Side-chain chemistry at the interface of a minibinder and a Bacillus haynesii integrase

The chosen site on the site-specific integrase from Bacillus haynesii posed a mixed chemical problem. Leucine, valine and phenylalanine side chains lay among amides, hydroxyls and carboxylates, so a binder had to cover nonpolar surface while accommodating polar groups that would otherwise face water. All structures and binding effects described here were computed, and none was measured in a laboratory.

Target sequence: MLKTKKFLGRRATDQEIKILLSLLDLTDFVQLRDATALLLMYKTGMRVGMLANLKEEHIDFNGELLRLTGEIVKNREPLLLPFDETLAQLLSVLVNKNDEIRRTYKKDNKFVFLTKYGNQIATGPSNNNIQKRLNRYAREYGLRI

Starting minibinder, 68 residues: QEKTIFDFLEEKYPKSNPLFKAIIVAFKGGDPKKNKKVKLKFIEKMEEEFGDDEEFQELYKKFLKEIQ

In silico complex, binder last:
């Protein structure tokens, strides 16, 4: 049952995220990528534009944080964004799957969020397929993202 | 070429947790040292269910040697 009340101003809850993860086939690359993107944006507030520029070098799995430095922050101060075990697992799974995709399509980039053909995702104003997909999940399953 | 702890888990782990299934499938291949902290924490979680299994313990010890 979907409940939307404008005056409540709600964000996705941990339960809604758990439900979404249980409904997606995380062995399917596109669904895994979308689940990871959703959880990353939910946990860190990162916008889809920054997601597109995220590289494997930004993930410190040992320190359990994202180290956003250099070009991705466009000469602003570095951001250190901790992540929890669930997000660490999704990121780890995604980067392993990315290695398979890049080998298949002979790509040499290190972006974390790829199309199914191994290219950086598009997040421009007129070409933001990942945001469109996330909005679709939200409507279908009653999630606020 | 040799059976890994993740090959064991793919064979034995039930389908009750979609995230754990995706982790097992993803970690079967590739560089054992990549994301080793995440892999270790996951195996420690699986030890709760499979810790009494002798093959699990043998493959776990083998994994620990690989990531040194």
């Amino acid at each position: 049952m979907l409940k939307t009340k404008k005056f409540l101003g709600r964000r996705a809850t941990d339960q809604e995220i758990k439900i979404l993860l249980s409904l997606l086939d995380l062995t399917d690359f596109v669904q895994l990528r979308d689940a990871t993107a959703l959880l990353l944006m939910y946990k860190t507030g990162m916008r889809v534009g920054m997601l597109a520029n995220l590289k494997e070098e930004h993930i410190d799995f040992n320190g359990e944080l994202l180290r956003l430095t250099g070009e991705i922050v466009k000469n602003r101060e570095p951001l250190l964004l901790p992540f929890d075990e669930t997000l660490a697992q999704l990121l780890s799974v995604l980067v392993n799957k990315n290695d398979e995709i890049r080998r298949t399509y002979k790509k040499d980039n290190k972006f974390v969020f790829l199309t199914k053909y191994g290219n950086q995702i598009a997040t421009g104003p007129s070409n933001n397929n990942i945001q469109k997909r996330l909005n679709r999940y939200a409507r279908e399953y009653g999630l606020r993202i | 070429q040799e059976k890994t702890i993740f090959d064991f888990l793919e064979e034995k782990y039930p389908k009750s947790n979609p995230l754990f299934k995706a982790i097992i499938v993803a970690f079967k291949g590739g560089d054992p040292k990549k994301n080793k902290k995440v892999k270790l924490k996951f195996i420690e979680k699986m030890e709760e269910e499979f810790g009494d299994d002798e093959e699990f313990q043998e493959l776990y010890k083998k994994f620990l040697k690989e990531i040194q």

In the starting model, the binder's second helix lay against target Ser22, Leu26 and the helical stretch from Gln89 to Asn96. The following loop and third helix reached target Phe61 and the acidic Glu56, Glu64 and Asp99. Each design was compared with the parent sequence, meaning the best obtained up to that point. Every swap refers to the binder.

(1) Ser16Asp + Ala26Ser was predicted to raise affinity. Loop position 16 made no steady target contact in either form. In the second helix, Ser26 kept alanine's contact with target Val93 and added a hydrogen bond to target Asn96, although binder Lys34 lost its salt bridge to target Glu56. A small hydroxyl plausibly suited this boundary between nonpolar and polar surface, but the swaps were not tested separately. Both were carried forward.

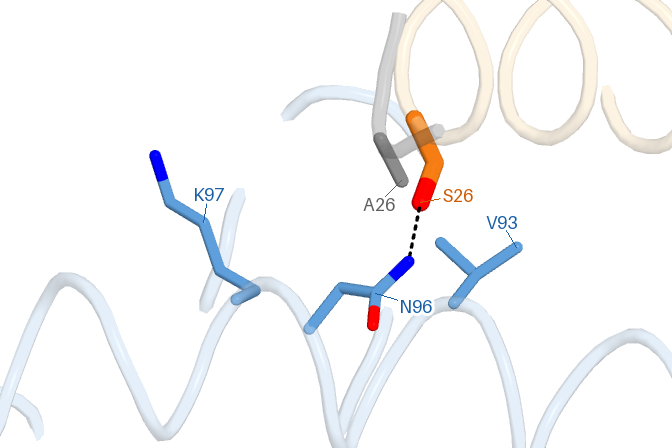
Ala26Ser beside target Val93, Asn96 and Lys97, with the old side chain in gray, the new in orange and target residues in blue. Here and below, any dashes link polar atoms that lie close in one sampled model; only those that persist from model to model count as bonds in the text.

(2) Checked in silico, Lys37Tyr looked like an even trade. In the third helix, lysine had formed a salt bridge with target Glu64 and a hydrogen bond to the backbone of target Asn62. Tyrosine merely rested against Asn62, while binder Asn35 gained a hydrogen bond to target Asn96 and binder Val38 regained contact with target Ser92. These gains may have offset the losses. The parent sequence was kept.

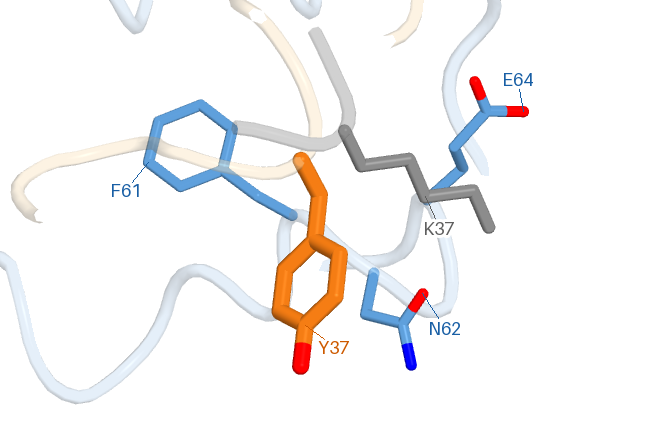
Lys37Tyr with target Phe61, Asn62 and Glu64.

(3) The Phe27Tyr + Asn35Pro variant probably bound about as strongly as the parent sequence, which it did not replace. Tyr27, in the second helix, still lay against target Ser92 and added hydrogen bonds to it and to Gln89. In the loop, Pro35 touched target Phe61 and Ser92 but lacked asparagine's hydrogen bond to Ser92. The effects may have cancelled, or both may have been small.

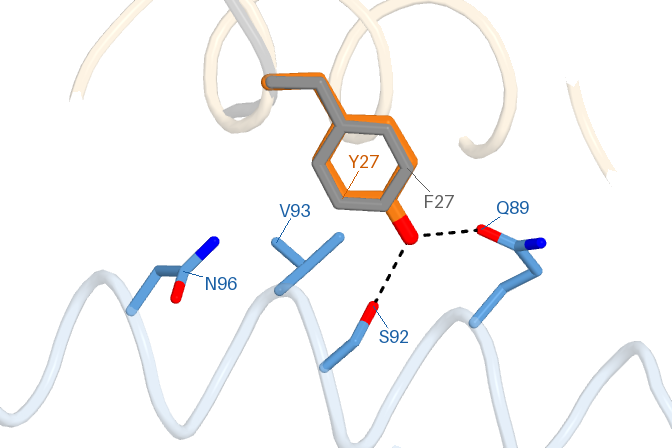
Phe27Tyr with target Gln89, Ser92, Val93 and Asn96.

(4) Leu19Asn + Ala22Ile appeared, by prediction, to render the binder far less potent at binding. Both second-helix positions had contacted target Leu26, and Leu19 had also reached Leu90. The variant could not be placed reliably on the target and was discarded. An amide on a leucine patch, extra bulk at position 22, or both could have been responsible.

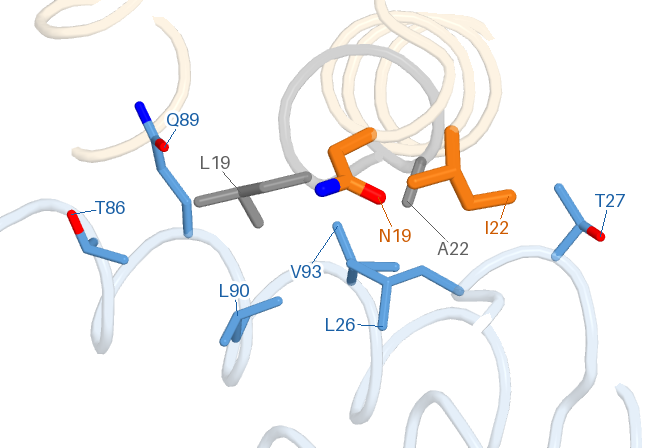
Leu19Asn + Ala22Ile with target Leu26, Thr27, Thr86, Gln89, Leu90 and Val93.

(5) On this prediction, Phe20Asp + Asn35Ile would make binding much stronger. Ile35 gave up the hydrogen bond to target Ser92 but lay against Phe61, Ser92 and Asn96, and binder Ser26 gained backbone-mediated hydrogen bonds with target Val93 and Asn96. A nonpolar residue may have suited the Phe61 ring better than an amide did. Second-helix position 20 had no steady target contact before or after, though an indirect contribution remained possible. This design became the parent sequence.

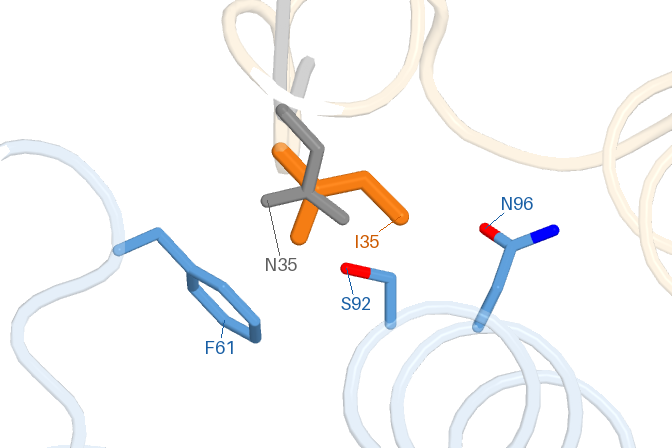
Asn35Ile with target Phe61, Ser92 and Asn96.

(6) Computationally, the binder carrying Asp31Asn + Ile35Pro bound very unfavorably compared with the parent sequence. Loop residue 31 lost its marginal contact with target Asn96, and Pro35 reached only target Phe61 and Ser92. The newly gained hydrogen bonds of binder Ser26 disappeared, as did the contact of binder Phe27 with target Val93, suggesting that a change in the loop had disturbed the neighboring helix. Neither swap was kept.

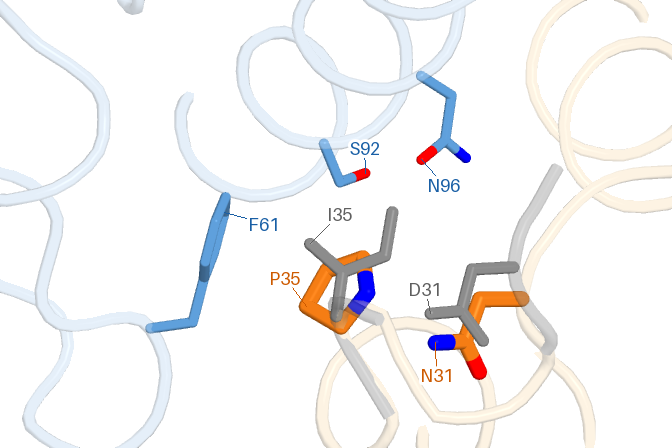
Ile35Pro + Asp31Asn with target Phe61, Ser92 and Asn96.

(7) Ile35Pro + Lys62Glu lowered predicted affinity sharply. Binder position 62, in the fourth helix, had no steady contact with the target, and the losses at positions 26, 27 and 35 repeated those of design 6. Proline, the shared swap, was the likely cause, perhaps through its constrained backbone. Its apparent harmlessness in design 3 had been judged against asparagine, in an earlier parent. Ile35 stayed.

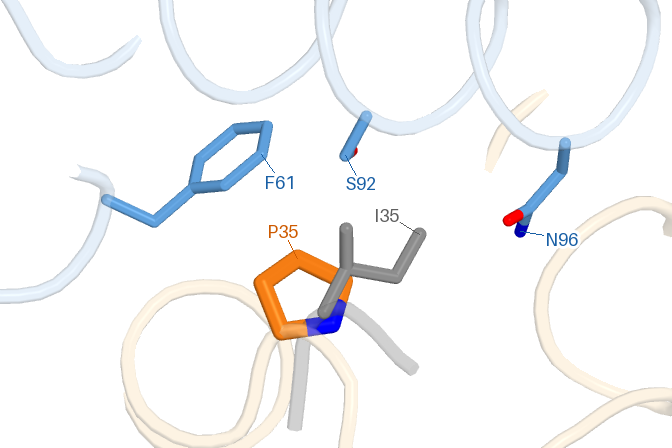
Ile35Pro with target Phe61, Ser92 and Asn96.

(8) Examined in silico, Ile35Ala looked like an upgrade and was carried forward. Alanine kept target Phe61 and Ser92 but not Asn96. Binder Val38 gained contact with target Ala88, while binder Ser26 lost its hydrogen bond to the Val93 backbone. Alanine touched the same residues as proline, so its own contacts did not explain the gain. A small side chain without proline's constraint may have let the third helix settle closer.

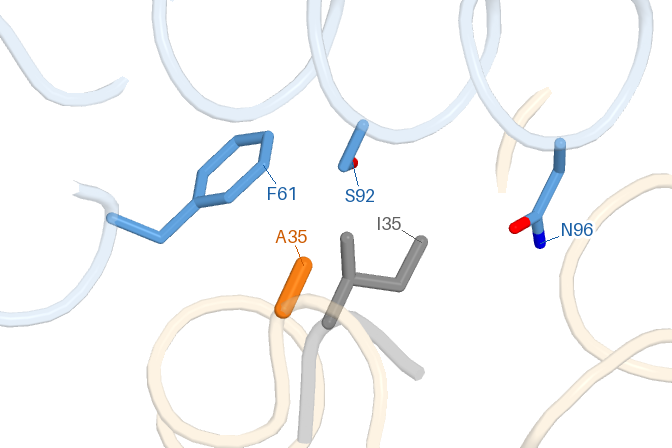
Ile35Ala with target Phe61, Ser92 and Asn96.

(9) The Ala22Val variant probably bound far less strongly and was rejected. Alanine had rested against target Leu26, whereas valine yielded no dependable model of the complex. Because this swap stood alone, it suggested that position 22 had little room for a branched side chain, which is also less favorable in a helix. The isoleucine of design 4 fitted that reading.

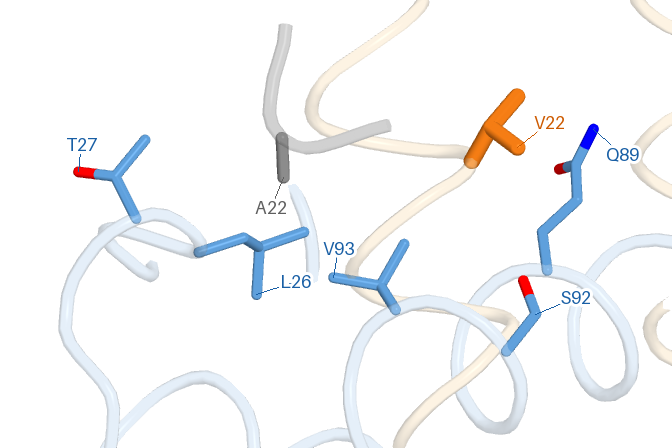
Ala22Val, overlaid on the parent's pose, with target Leu26, Thr27, Gln89, Ser92 and Val93.

(10) Lys34Asn + Lys37Glu was expected to leave the binder much less potent at binding, and was not adopted. In this parent, loop residue Lys34 formed salt bridges with target Glu56 and Asp99; asparagine offered only a hydrogen bond to Asp99. Glu37 touched target Phe61 and Asn62 but lost the Glu64 salt bridge and the backbone hydrogen bond. Since neutral tyrosine had been tolerated there, repulsion from Glu64, loss of the charge at position 34, or both were plausible causes.

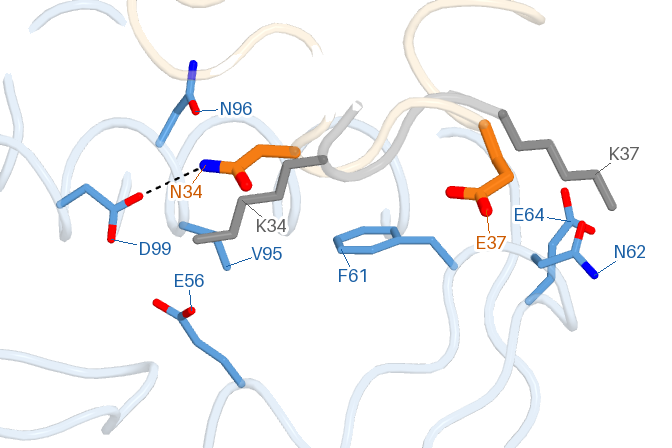
Lys37Glu + Lys34Asn with target Glu56, Phe61, Asn62, Glu64, Val95, Asn96 and Asp99.

(11) According to the model, Leu19Phe + Phe27Ser would make binding far weaker. Leu19 had fitted against target Leu26, Gln89 and Leu90, and Phe27 had covered Ser92 and Val93. With the first enlarged and the second shortened, no trustworthy binding arrangement emerged. Crowding or lost nonpolar coverage could each have explained this, and the parent sequence stood.

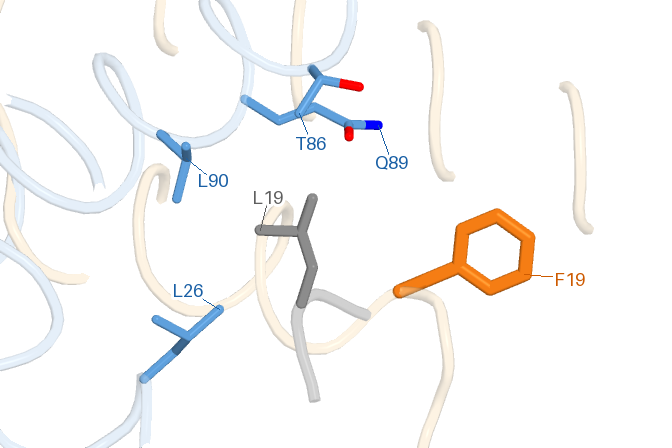
Leu19Phe, superimposed on the parent's pose, with target Leu26, Thr86, Gln89 and Leu90.

(12) In the computation, the binder carrying Phe27Leu + Val38Phe compared very poorly with the parent sequence and was set aside. Third-helix Val38 had nestled among target Phe61, Ala88, Gln89 and Ser92, where a ring may not have fitted. Leucine also removed the aromatic face at position 27. The variant's placement was too uncertain to distinguish these explanations.

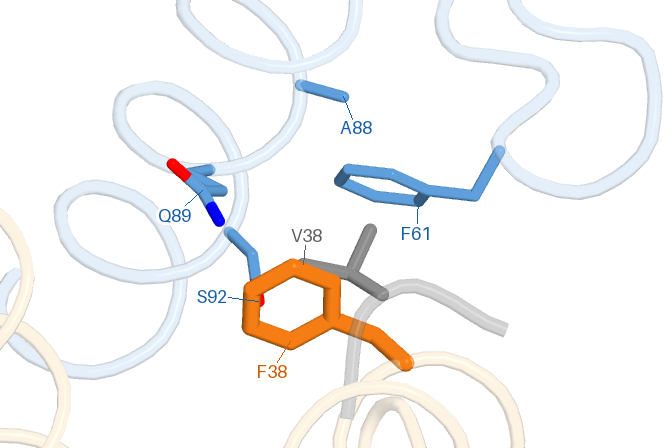
Val38Phe with target Phe61, Ala88, Gln89 and Ser92.

(13) Ser26Glu + Lys34Leu greatly reduced computed affinity and was not retained. The swaps put a longer, charged side chain where serine had met target Val93 and Asn96, and a hydrocarbon where lysine had paired with target Glu56 and Asp99. Either mismatch could have accounted for the absence of a well-defined complex.

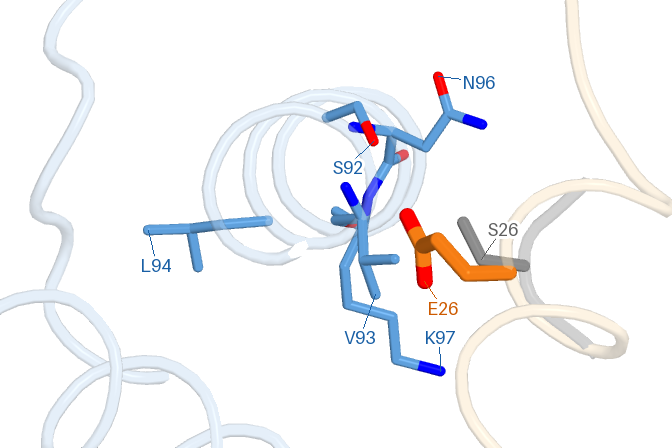
Ser26Glu, laid over the parent's pose, with target Ser92, Val93, Leu94, Asn96 and Lys97.

(14) Assessed in silico, Leu19Phe + Ala22Arg looked like a severe downgrade. Both swaps enlarged residues facing target Leu26, and arginine brought a charge to that nonpolar surface. No reliable complex was obtained, and the design was dropped. Phe19 had again been paired with another swap, so its own cost remained unknown.

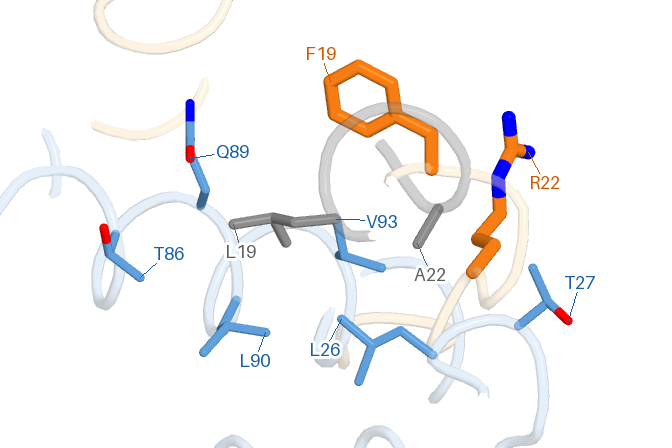
Leu19Phe + Ala22Arg, overlaid on the parent's pose, with target Leu26, Thr27, Thr86, Gln89, Leu90 and Val93.

(15) The Leu19Gln + Ala22Thr variant probably bound much more weakly and was also dropped. Both residues facing target Leu26 became polar, and the binder's position could not be established. Threonine is branched like valine, so crowding at position 22 may have sufficed without any penalty from glutamine.

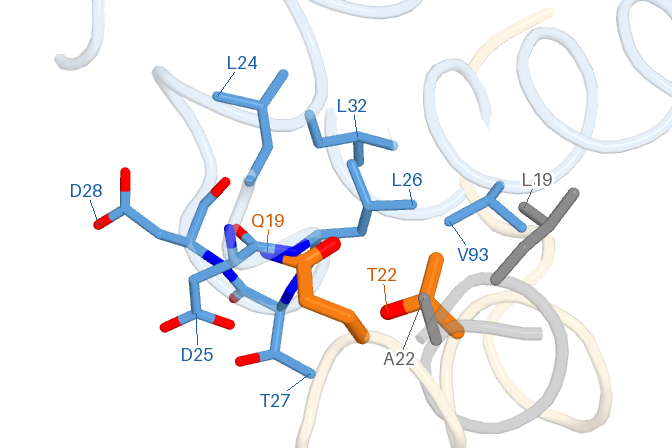
Leu19Gln + Ala22Thr, superimposed on the parent's pose, with target Leu24, Asp25, Leu26, Thr27, Asp28, Leu32 and Val93.

(16) Leu19Asp + Lys37Arg seemed, in the prediction, to render the binder far less potent at binding, and no credible complex was found. Arginine preserved the positive charge that had paired with target Glu64. The carboxylate introduced against target Leu26 and Leu90 was therefore the likelier cause, although it was not isolated. The parent sequence was unchanged.

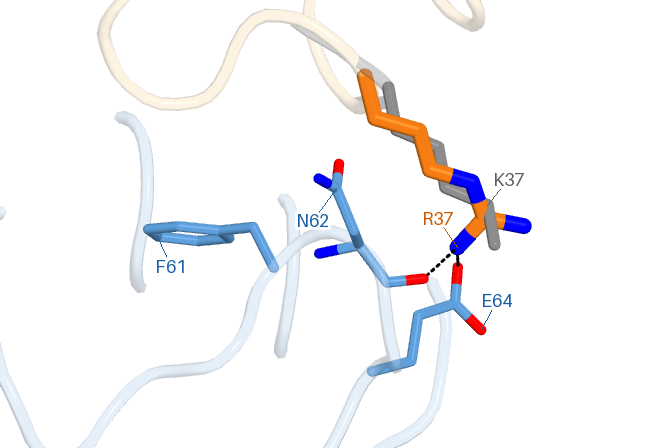
Lys37Arg with target Phe61, Asn62 and Glu64.

The best sequence overall was design 8, which differed from the start by Ser16Asp + Phe20Asp + Ala26Ser + Asn35Ala. It was predicted to bind far better than the starting design, through a confidently modelled interface.

Final sequence: QEKTIFDFLEEKYPKDNPLDKAIIVSFKGGDPKKAKKVKLKFIEKMEEEFGDDEEFQELYKKFLKEIQ

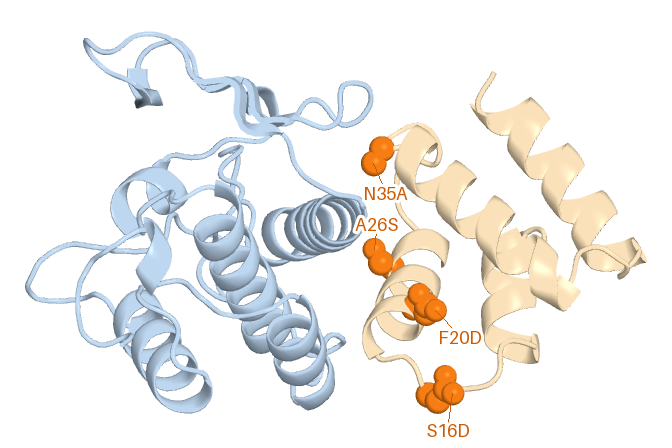
The whole final complex, with the target in pale blue, the binder in pale orange and side chains differing from the start as orange spheres.

Taken together, the predictions favored a close-fitting nonpolar core on the binder: Leu19 and Ala22 against target Leu26, Ile23 and an aromatic residue 27 along the target helix bearing Gln89, Ser92 and Val93, and compact Val38 beside target Phe61 and Ala88. At its margin, they favored a small hydrogen-bonding residue at binder position 26, facing target Asn96, and alanine at 35, ahead of isoleucine and proline. Binder Lys34, Lys37 and Lys41 complemented the target's carboxylates, although tyrosine could stand in at 37, and Ile23 and Lys41 were never varied. The clearest feature to avoid was a larger, branched side chain at 22, followed by proline at 35. On the evidence of paired swaps only, the predictions also disfavored polar or aromatic residues at 19, loss of the ring at 27, bulk at 38, glutamate at 26 or 37, and removal of the positive charge at 34.